The starting design is a nanobody modelled against a cupin domain-containing protein from Bacillaceae, which it meets with CDR2, CDR3 and part of its framework.

Target: MTIKKAEESQTFNDARFTKNILFKEEGTTAFILNFLPGQTLPPHPHPGAHVYLFVMEGSGICTIDNEKHDISAKDVIHCEDKQILSVENNGHAPLSIYVVLAKKS

Starting nanobody: QVQLQESGGGLVQAGGSLRLSCAGSGRLSDFNAVAWFRQAPGKEREFVSSIKWSLGTTVYRDSVKGRFTIARDNAANAVYLQMNSLKPEDTAVYYCAASSGFDRYDYWGQGTQVTVSS

A model of the two together, with the target as the first chain:
């Protein structure tokens, strides 16, 4: 059993978003993405993996296959492996998202 | 409704220090977080630092990390921003803000001017 304080992985860089890995297991990676206002995660798919996102703090826009969705704290999002995902912090406060990549069996 | 009041701004030479204070008309401990934002002339307001009341966890943007320290004082019902090694680019109006939830800051002070001369 391993316990981590998620807030200790909320670190922010002025130039770009950060990615802090919490757990890496065979077939599964869990990490936190952190965005200052204006920062983005570029559009991309995750071949062979389900993507689960939990918005820890903040708000922003999550785009899946060109459809924009407002997201905010406590939203839970699932993105299928072939869908194109991007994230933007269009707010005034920091945005932190917990992400699990789960390899499809 | 809680009102926030900043104080401690002023004019300082580069390399100097200032301490900003944020006081609330109600208990600041009722908020999830208290933060400092700043806005320079002609620029958008930007996040500087925050503190969570539960664990006292602090967050800083990289450009102020190591120079600024945010702290809370429950007995004084206040939050402080100690600003050391000040640079001209730190010149801005500094705002205290508070959030009762996890997604946005809804409570704002009127701001205090900080001017750093070279």
């Amino acid at each position: 059993m391993t316990i981590k304080k998620a807030e200790e992985s909320q670190t922010f860089n002025d130039a770009r978003f950060t990615k802090n890995i919490l757990f890496k297991e065979e077939g599964t990676t869990a990490f936190i993405l952190n965005f200052l206002p204006g920062q983005t995660l570029p559009p991309h798919p995750h071949p062979g993996a389900h993507v689960y996102l939990f918005v820890m703090e903040g708000s922003g826009i999550c785009t899946i296959d060109n459809e924009k969705h407002d997201i905010s704290a406590k939203d839970v999002i699932h993105c299928e492996d072939k869908q194109i995902l991007s994230v933007e912090n269009n707010g005034h406060a920091p945005l932190s998202i917990y992400v699990v990549l789960a390899k499809k069996s | 409704q809680v009102q926030l009041q900043e104080s401690g701004g002023g004019l300082v030479q580069a390399g100097g220090s200032l301490r900003l204070s944020c006081a609330g008309s109600g208990r600041l401990s009722d908020f999830n977080a208290v933060a400092w934002f700043r806005q320079a002339p002609g620029k958008e307001r930007e996040f500087v630092s925050s503190i969570k009341w539960s664990l006292g966890t602090t967050v800083y943007r990289d450009s102020v990390k190591g120079r600024f320290t945010i702290a809370r004082d429950n007995a004084a019902n206040a939050v402080y921003l100690q600003m050391n090694s000040l640079k001209p680019e730190d010149t801005a109006v500094y705002y205290c803000a508070a959030s009762s939830g996890f997604d946005r800051y809804d409570y704002w002070g009127q701001g205090t001017q900080v001017t750093v001369s070279s």

Nothing here is measured; all structures and outcomes are computed. Numbering runs sequentially along each chain rather than by an antibody scheme.

The binder's CDR2 faces target E7, F12 and E57, while CDR3 lies along target G58, A73, K74, H92 and A93. In the framework, F37 and W108 rest on target H92, F47 rests on target P94, and R61, D62 and S63 gather around target D14.

Every swap is in the binder. Each variant is made from, and compared with, the best design so far, called the parent sequence.

## Variant 1

Q: K52 forms salt bridges with target E7 and E57, F102 meets target G58 and K74, and Y105 rests on target H92 and A93. Is the interaction likely to be reinforced by K52F+F102P+Y105F?

A: No, likely badly undermined, and no reliable pose emerges. Phenylalanine cannot form salt bridges and proline lacks a backbone NH, but the blame cannot be divided among the swaps.

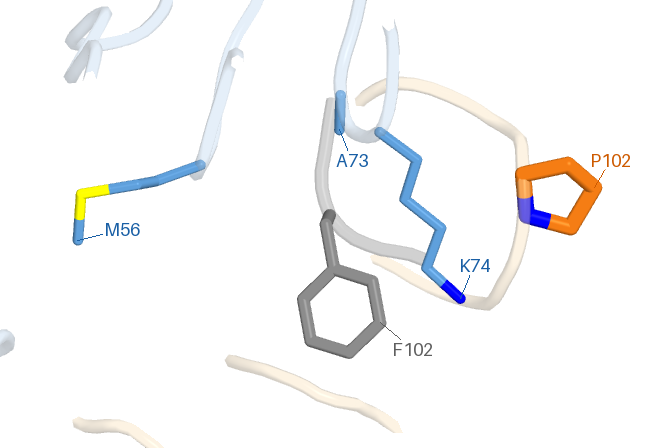
F102P is overlaid on the parent pose near target M56, A73 and K74, with the old side chain gray, the new one orange and target residues blue. Each close-up shows one of several predicted models, with close polar atoms joined by dashes; the text follows the consensus of the predictions, so the two can differ.

## Variant 2

Q: T57 hydrogen-bonds to target E7, while F102 pairs backbones with target G58 and touches K74. Claim: T57F+F102L and the parent sequence are predicted to bind about equally. True or false?

A: False; the variant is predicted to bind far better, and both swaps carry forward. F57 lies against target K5 and E7, L102 keeps the backbone bond and touches target A73, and binder D103 gains a hydrogen bond to A73. Broader packing may explain the gain, though neither swap is isolated.

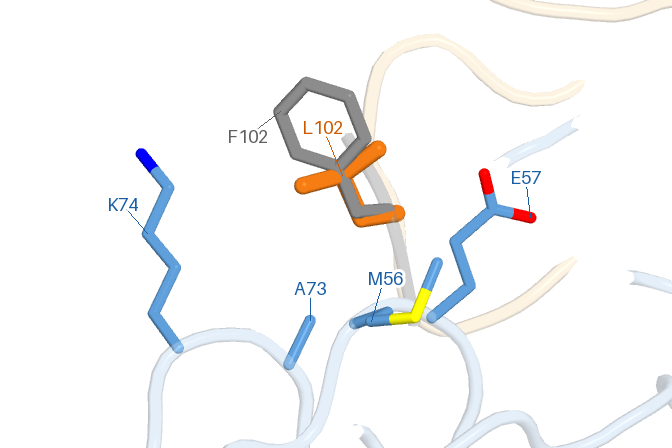
F102L is shown with target M56, E57, A73 and K74.

## Variant 3

Q: Y105 rests on target H92 and A93, with a backbone hydrogen bond to H92. Is Y105T worth synthesizing if I am choosing by predicted affinity?

A: No, it is predicted to bind much worse. The nanobody has no dependable placement, perhaps because threonine is too short to replace the ring's packing.

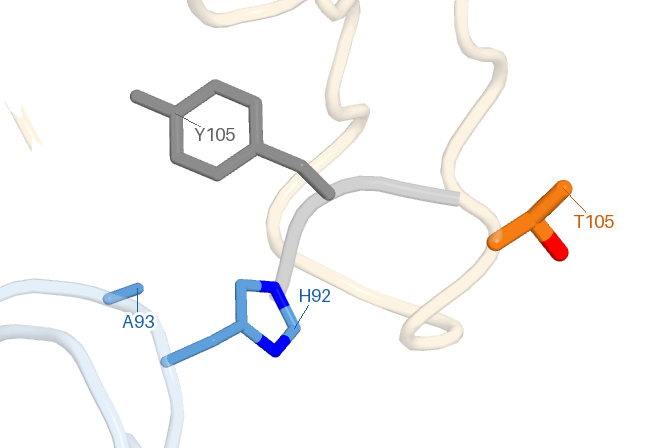
Y105T is overlaid on the parent pose beside target H92 and A93.

## Variant 4

Q: K52 pairs with target E7 and E57, F57 touches target K5 and E7, and Y105 meets target H92 and A93. Suppose someone swaps in K52L+F57K+Y105F. Is that an upgrade?

A: No, a large predicted downgrade. The nanobody docks differently, with L52 on target P47 and G48, F105 on P47, and K57 bridging to target D81 near the like-charged target K104. The original interface apparently cannot absorb this combination.

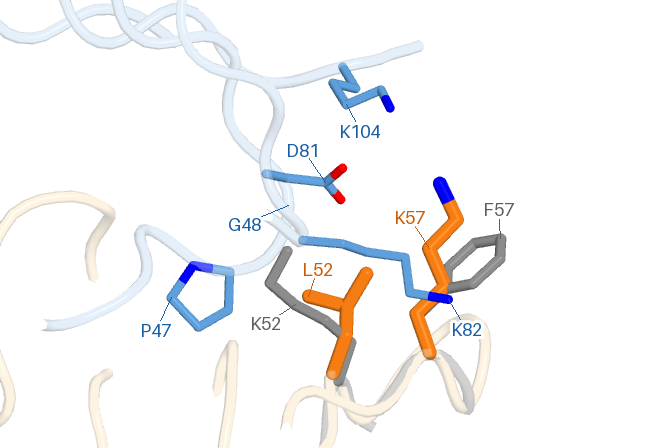
F57K+K52L is shown near target P47, G48, D81 and K104, with the parent overlaid on the variant's pose.

## Variant 5

Q: R104 only grazes target H92. Is the interaction likely to be reinforced by R104H?

A: No, likely undermined. H104 makes no lasting target contact, but so small a change in contacts does not explain the decline.

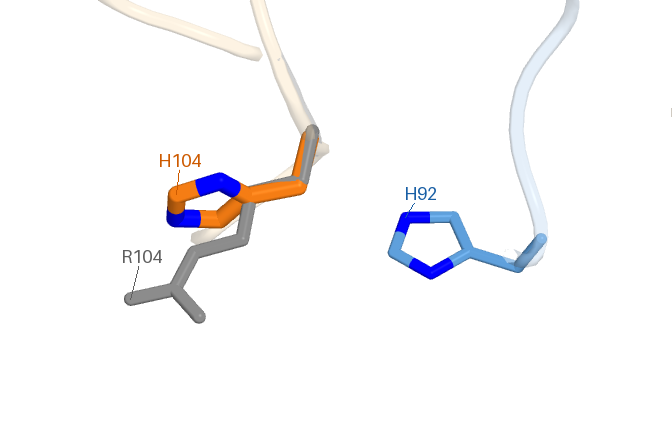
R104H is shown beside target H92.

## Variant 6

Q: D103 touches target A73 and hydrogen-bonds to its backbone. Claim: D103S and the parent sequence are predicted to bind about equally. True or false?

A: True, about equally in the prediction, so D103 stays. Serine bonds to the backbones of target G58 and A73, suggesting that this spot needs no negative charge.

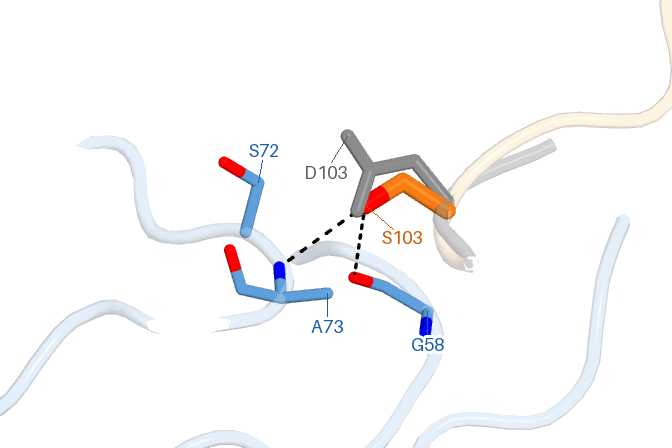
D103S is shown with target G58, S72 and A73.

## Variant 7

Q: K52 bridges target E7 and E57. Is K52M worth synthesizing, judging by predicted affinity?

A: No, it is expected to bind far worse, and its pose is uncertain. Methionine has similar reach but no charge, which points to a need for positive charge beside these glutamates.

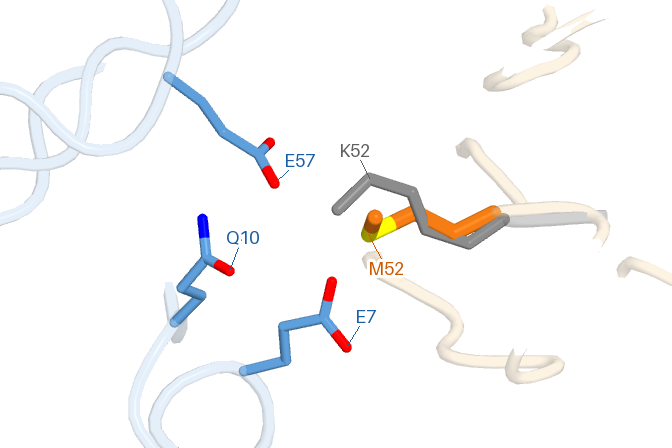
K52M is overlaid on the parent pose near target E7, Q10 and E57.

## Variant 8

Q: V59 leans on target F12, and L102 meets target G58 and A73. Suppose someone swaps in V59P+L102Y. Is that an upgrade?

A: No, a steep downgrade in modelled binding. P59 still touches F12 and Y102 keeps the G58 bond, but its packing shifts to target K74, and binder D103 loses its bond to A73. Backbone strain from proline or the bulk of tyrosine could be responsible.

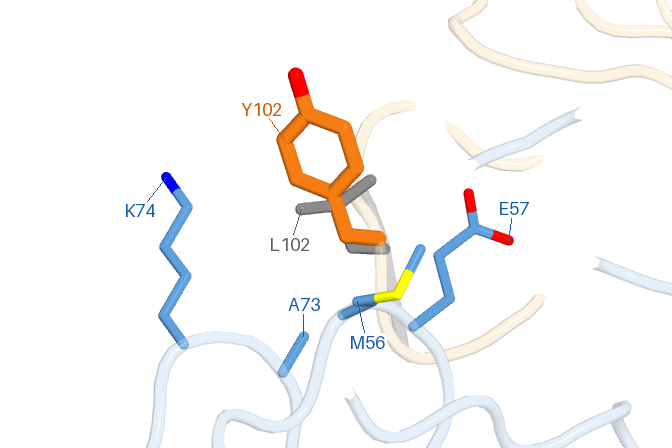
L102Y is shown with target M56, E57, A73 and K74.

## Variant 9

Q: Y105 lies against target H92 and A93. Is the interaction likely to be reinforced by Y105V?

A: No, likely severely undermined, with no trustworthy pose. Nonpolar valine fares like polar threonine, so size and shape seem to be what is missing.

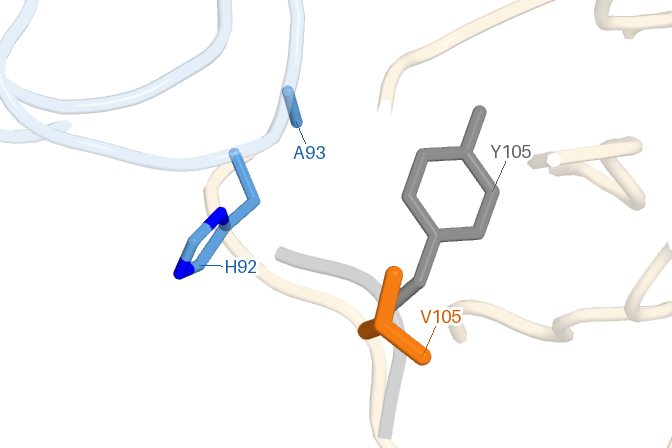
Y105V is shown beside target H92 and A93.

## Variant 10

Q: L55 has no consistent contact with the target. Claim: L55R and the parent sequence are predicted to bind about equally. True or false?

A: False; the variant is predicted to bind better and becomes the parent sequence. R55 forms a salt bridge with target E7, an attraction that appears to outweigh repulsion from nearby target K5.

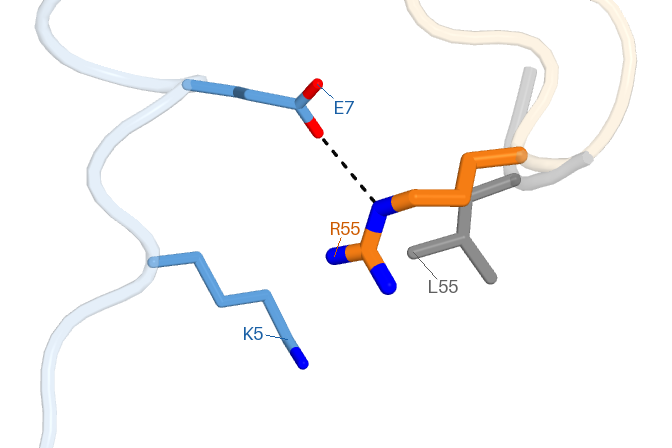
L55R is shown with target K5 and E7.

## Variant 11

Q: R55 pairs with target E7, F57 now covers target E7 and E8, and R104 brushes target H92. Is R55N+F57R+R104H worth synthesizing if I am choosing by predicted affinity?

A: No, it is predicted to bind much worse, and no clear pose is found. It removes a salt-bridging charge and a packing ring while repeating the unfavorable R104H, so all three may contribute.

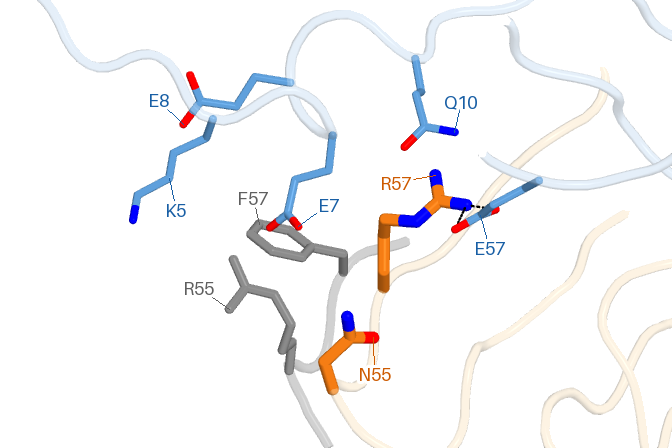
F57R+R55N is shown near target K5, E7 and E8.

## Variant 12

Q: F57 rests on target E7 and E8, and L102 meets target G58 and A73. Suppose someone swaps in F57R+L102H. Is that an upgrade?

A: No, a large computed downgrade, without a settled pose. Arginine looks suited to glutamates, but packing may matter more than charge at 57. L102H could also be at fault.

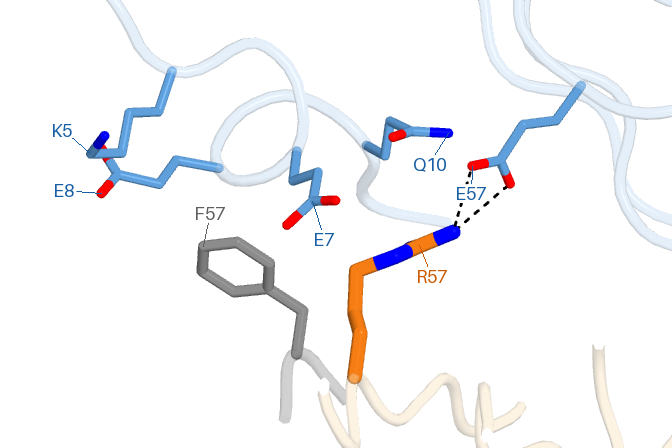
F57R is shown with target K5, E7, E8, Q10 and E57.

## Variant 13

Q: R55 pairs with target E7, L102 meets target G58 and A73, and Y105 touches target H92 and A93. Is the interaction likely to be reinforced by R55Y+L102F+Y105Q?

A: No, likely greatly undermined, and the docking is uncertain. Losing the charge at 55 and the ring at 105 are plausible causes, given the earlier single swaps.

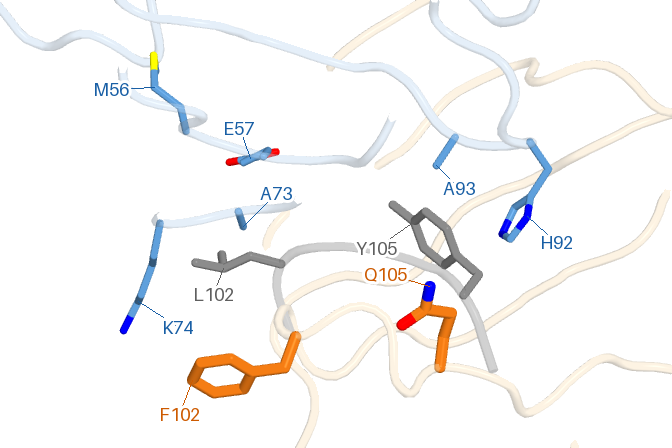
L102F+Y105Q is overlaid on the parent pose near target E57, A73, H92 and A93.

## Variant 14

Q: F57 lies across target E7 and E8. Claim: F57N and the parent sequence are predicted to bind about equally. True or false?

A: False; the variant is predicted to bind far worse. N57 hardly reaches E7, binder K52 loses its bridge to E7, and binder D103 loses its bond to target A73. The ring may therefore steady the wider interface.

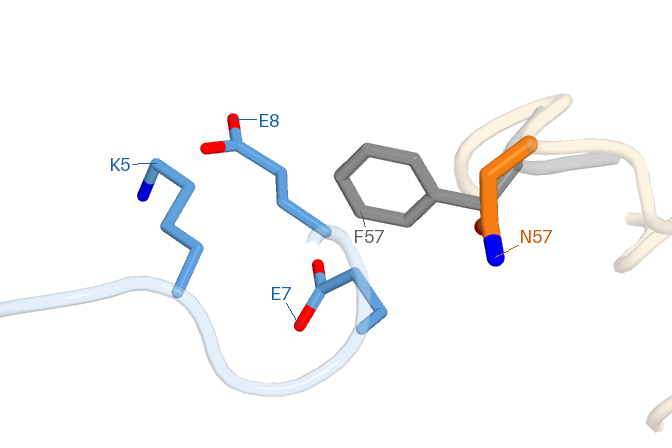
F57N is shown with target K5, E7 and E8.

## Variant 15

Q: N32 makes no stable contact, L102 meets target G58 and A73, and D103 bonds to the A73 backbone. Is N32Y+L102R+D103S worth synthesizing, judging by predicted affinity?

A: Yes, likely worth it; predicted binding improves, and all three swaps carry forward. Y32 hydrogen-bonds to target E57, both Y32 and R102 pack against it, and the G58 and A73 bonds persist. Since D103S alone is neutral in variant 6, enclosing E57 is the likelier source of the gain.

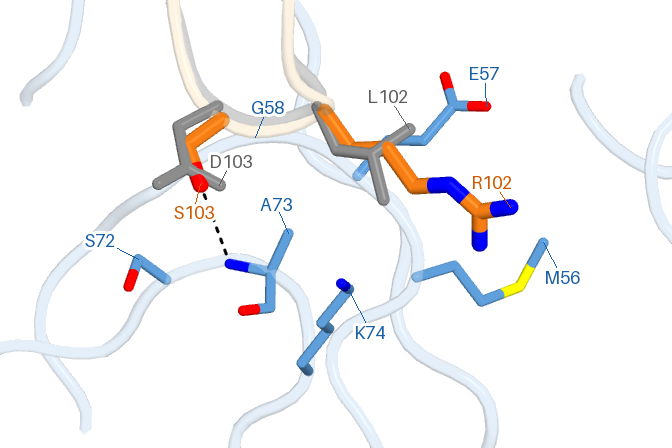
L102R+D103S is shown near target E57, G58, S72 and A73.

## Variant 16

Q: K52 now engages target E7, Q10 and E57, R102 meets target E57 and G58, and S103 bonds to target A73. Suppose someone swaps in K52R+R102Q+S103N. Is that an upgrade?

A: No, a large predicted downgrade. R52 keeps Q10 and E57 but loses E7, Q102 no longer packs against E57, and binder F57 leaves target K5. The G58 and A73 bonds survive. Small losses may add up, though the contacts do not fully explain the drop.

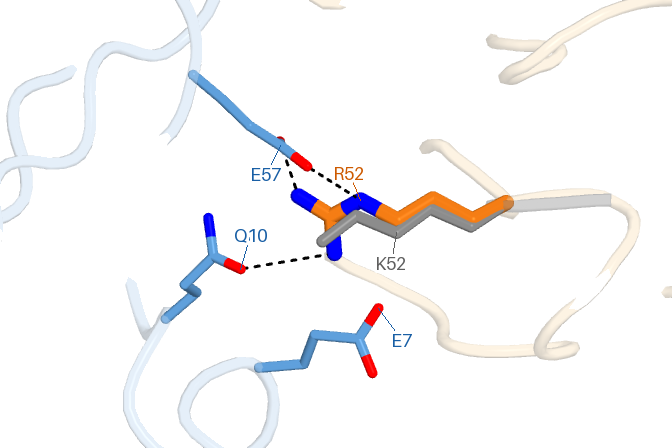
K52R is shown with target E7, Q10 and E57.

## Variant 17

Q: F57 spans target K5, E7 and E8. Is the interaction likely to be reinforced by F57L?

A: No, likely undermined. L57 touches only E7, and binder R55 loses its packing there. A flat ring probably covers the carbon stretches of these charged side chains better than leucine can.

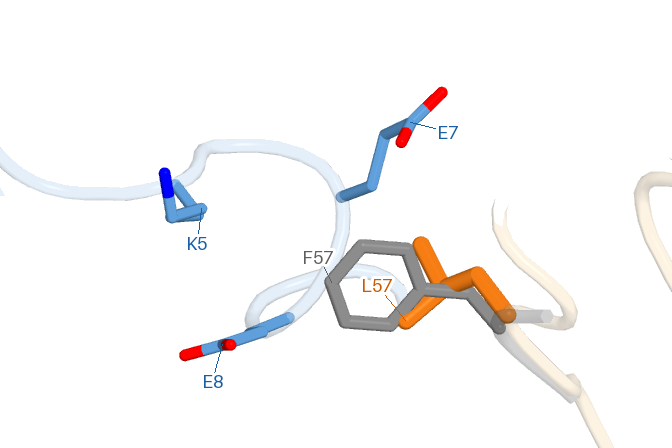
F57L is shown with target K5, E7 and E8.

## Variant 18

Q: Y32 bonds to target E57, F57 covers target K5, E7 and E8, and S103 bonds to target A73. Claim: Y32R+F57I+S103D and the parent sequence are predicted to bind about equally. True or false?

A: False; the variant is expected to bind far worse. R32 gains a salt bridge to E57, but I57 reaches only E7, D103 merely skims the surface, and binder Y105 stops packing against target H92. The new charge pair evidently cannot offset those losses.

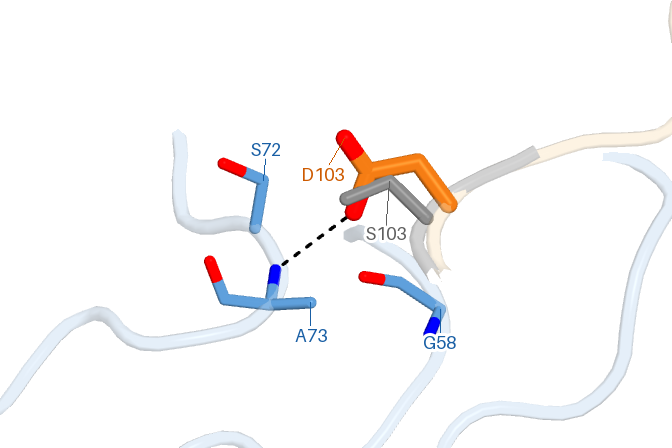
S103D is shown with target G58, S72 and A73.

## Variant 19

Q: V59 leans on target F12. Is V59Q worth synthesizing if I am choosing by predicted affinity?

A: Yes, likely worth it; modelled binding improves and the swap is kept. Q59 retains F12, adds packing against target Q10 and hydrogen-bonds to the backbone of target E7. Its length and polar tip seem to more than compensate as binder K52 lets go of E7 and Q10.

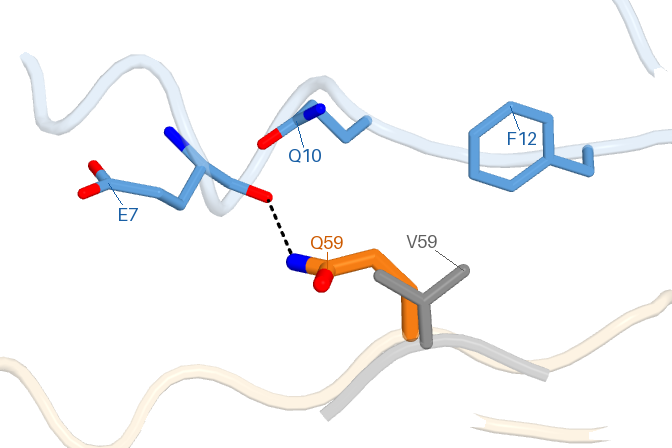
V59Q is shown with target E7, Q10 and F12.

## What the target favors

The best design is variant 19, which carries N32Y+L55R+T57F+V59Q+F102R+D103S. It is predicted to bind far better than the starting nanobody, with a confidently modelled interface.

Final nanobody: QVQLQESGGGLVQAGGSLRLSCAGSGRLSDFYAVAWFRQAPGKEREFVSSIKWSRGFTQYRDSVKGRFTIARDNAANAVYLQMNSLKPEDTAVYYCAASSGRSRYDYWGQGTQVTVSS

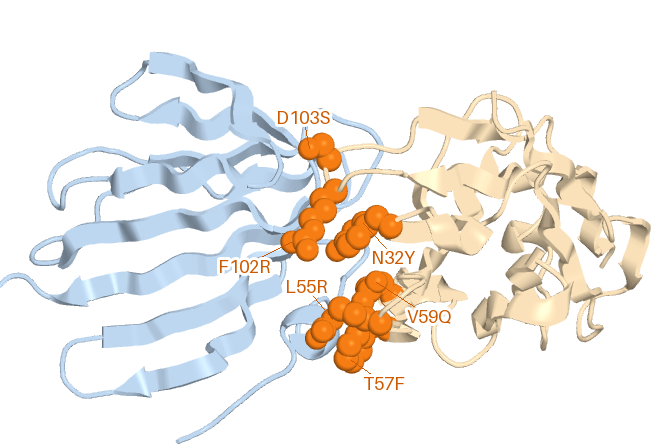
The final complex shows the target in pale blue and the binder in pale orange, with side chains that differ from the start as orange spheres.

Around target E7 and E57, the predictions favor positive charge together with broad packing. On the binder, that means lysine at 52, arginine at 55, phenylalanine at 57 and glutamine at 59 to reach the target backbone. Y32 and R102 add packing on target E57, although their support comes from a combined swap.

In CDR3, the favored designs keep the backbone bond from 102 to target G58, a small polar residue at 103 bonding to target A73, arginine at 104, and tyrosine at 105 beside target H92 and A93. The framework contacts with target D14, H92 and P94 persist in the final design, but no swap tests them.

The predictions argue against removing the charge at 52, replacing the rings at 57 or 105 with smaller side chains, and putting histidine at 104. Prolines at 59 or 102 and positive residues at 57 also fare poorly, though they appear only alongside other swaps.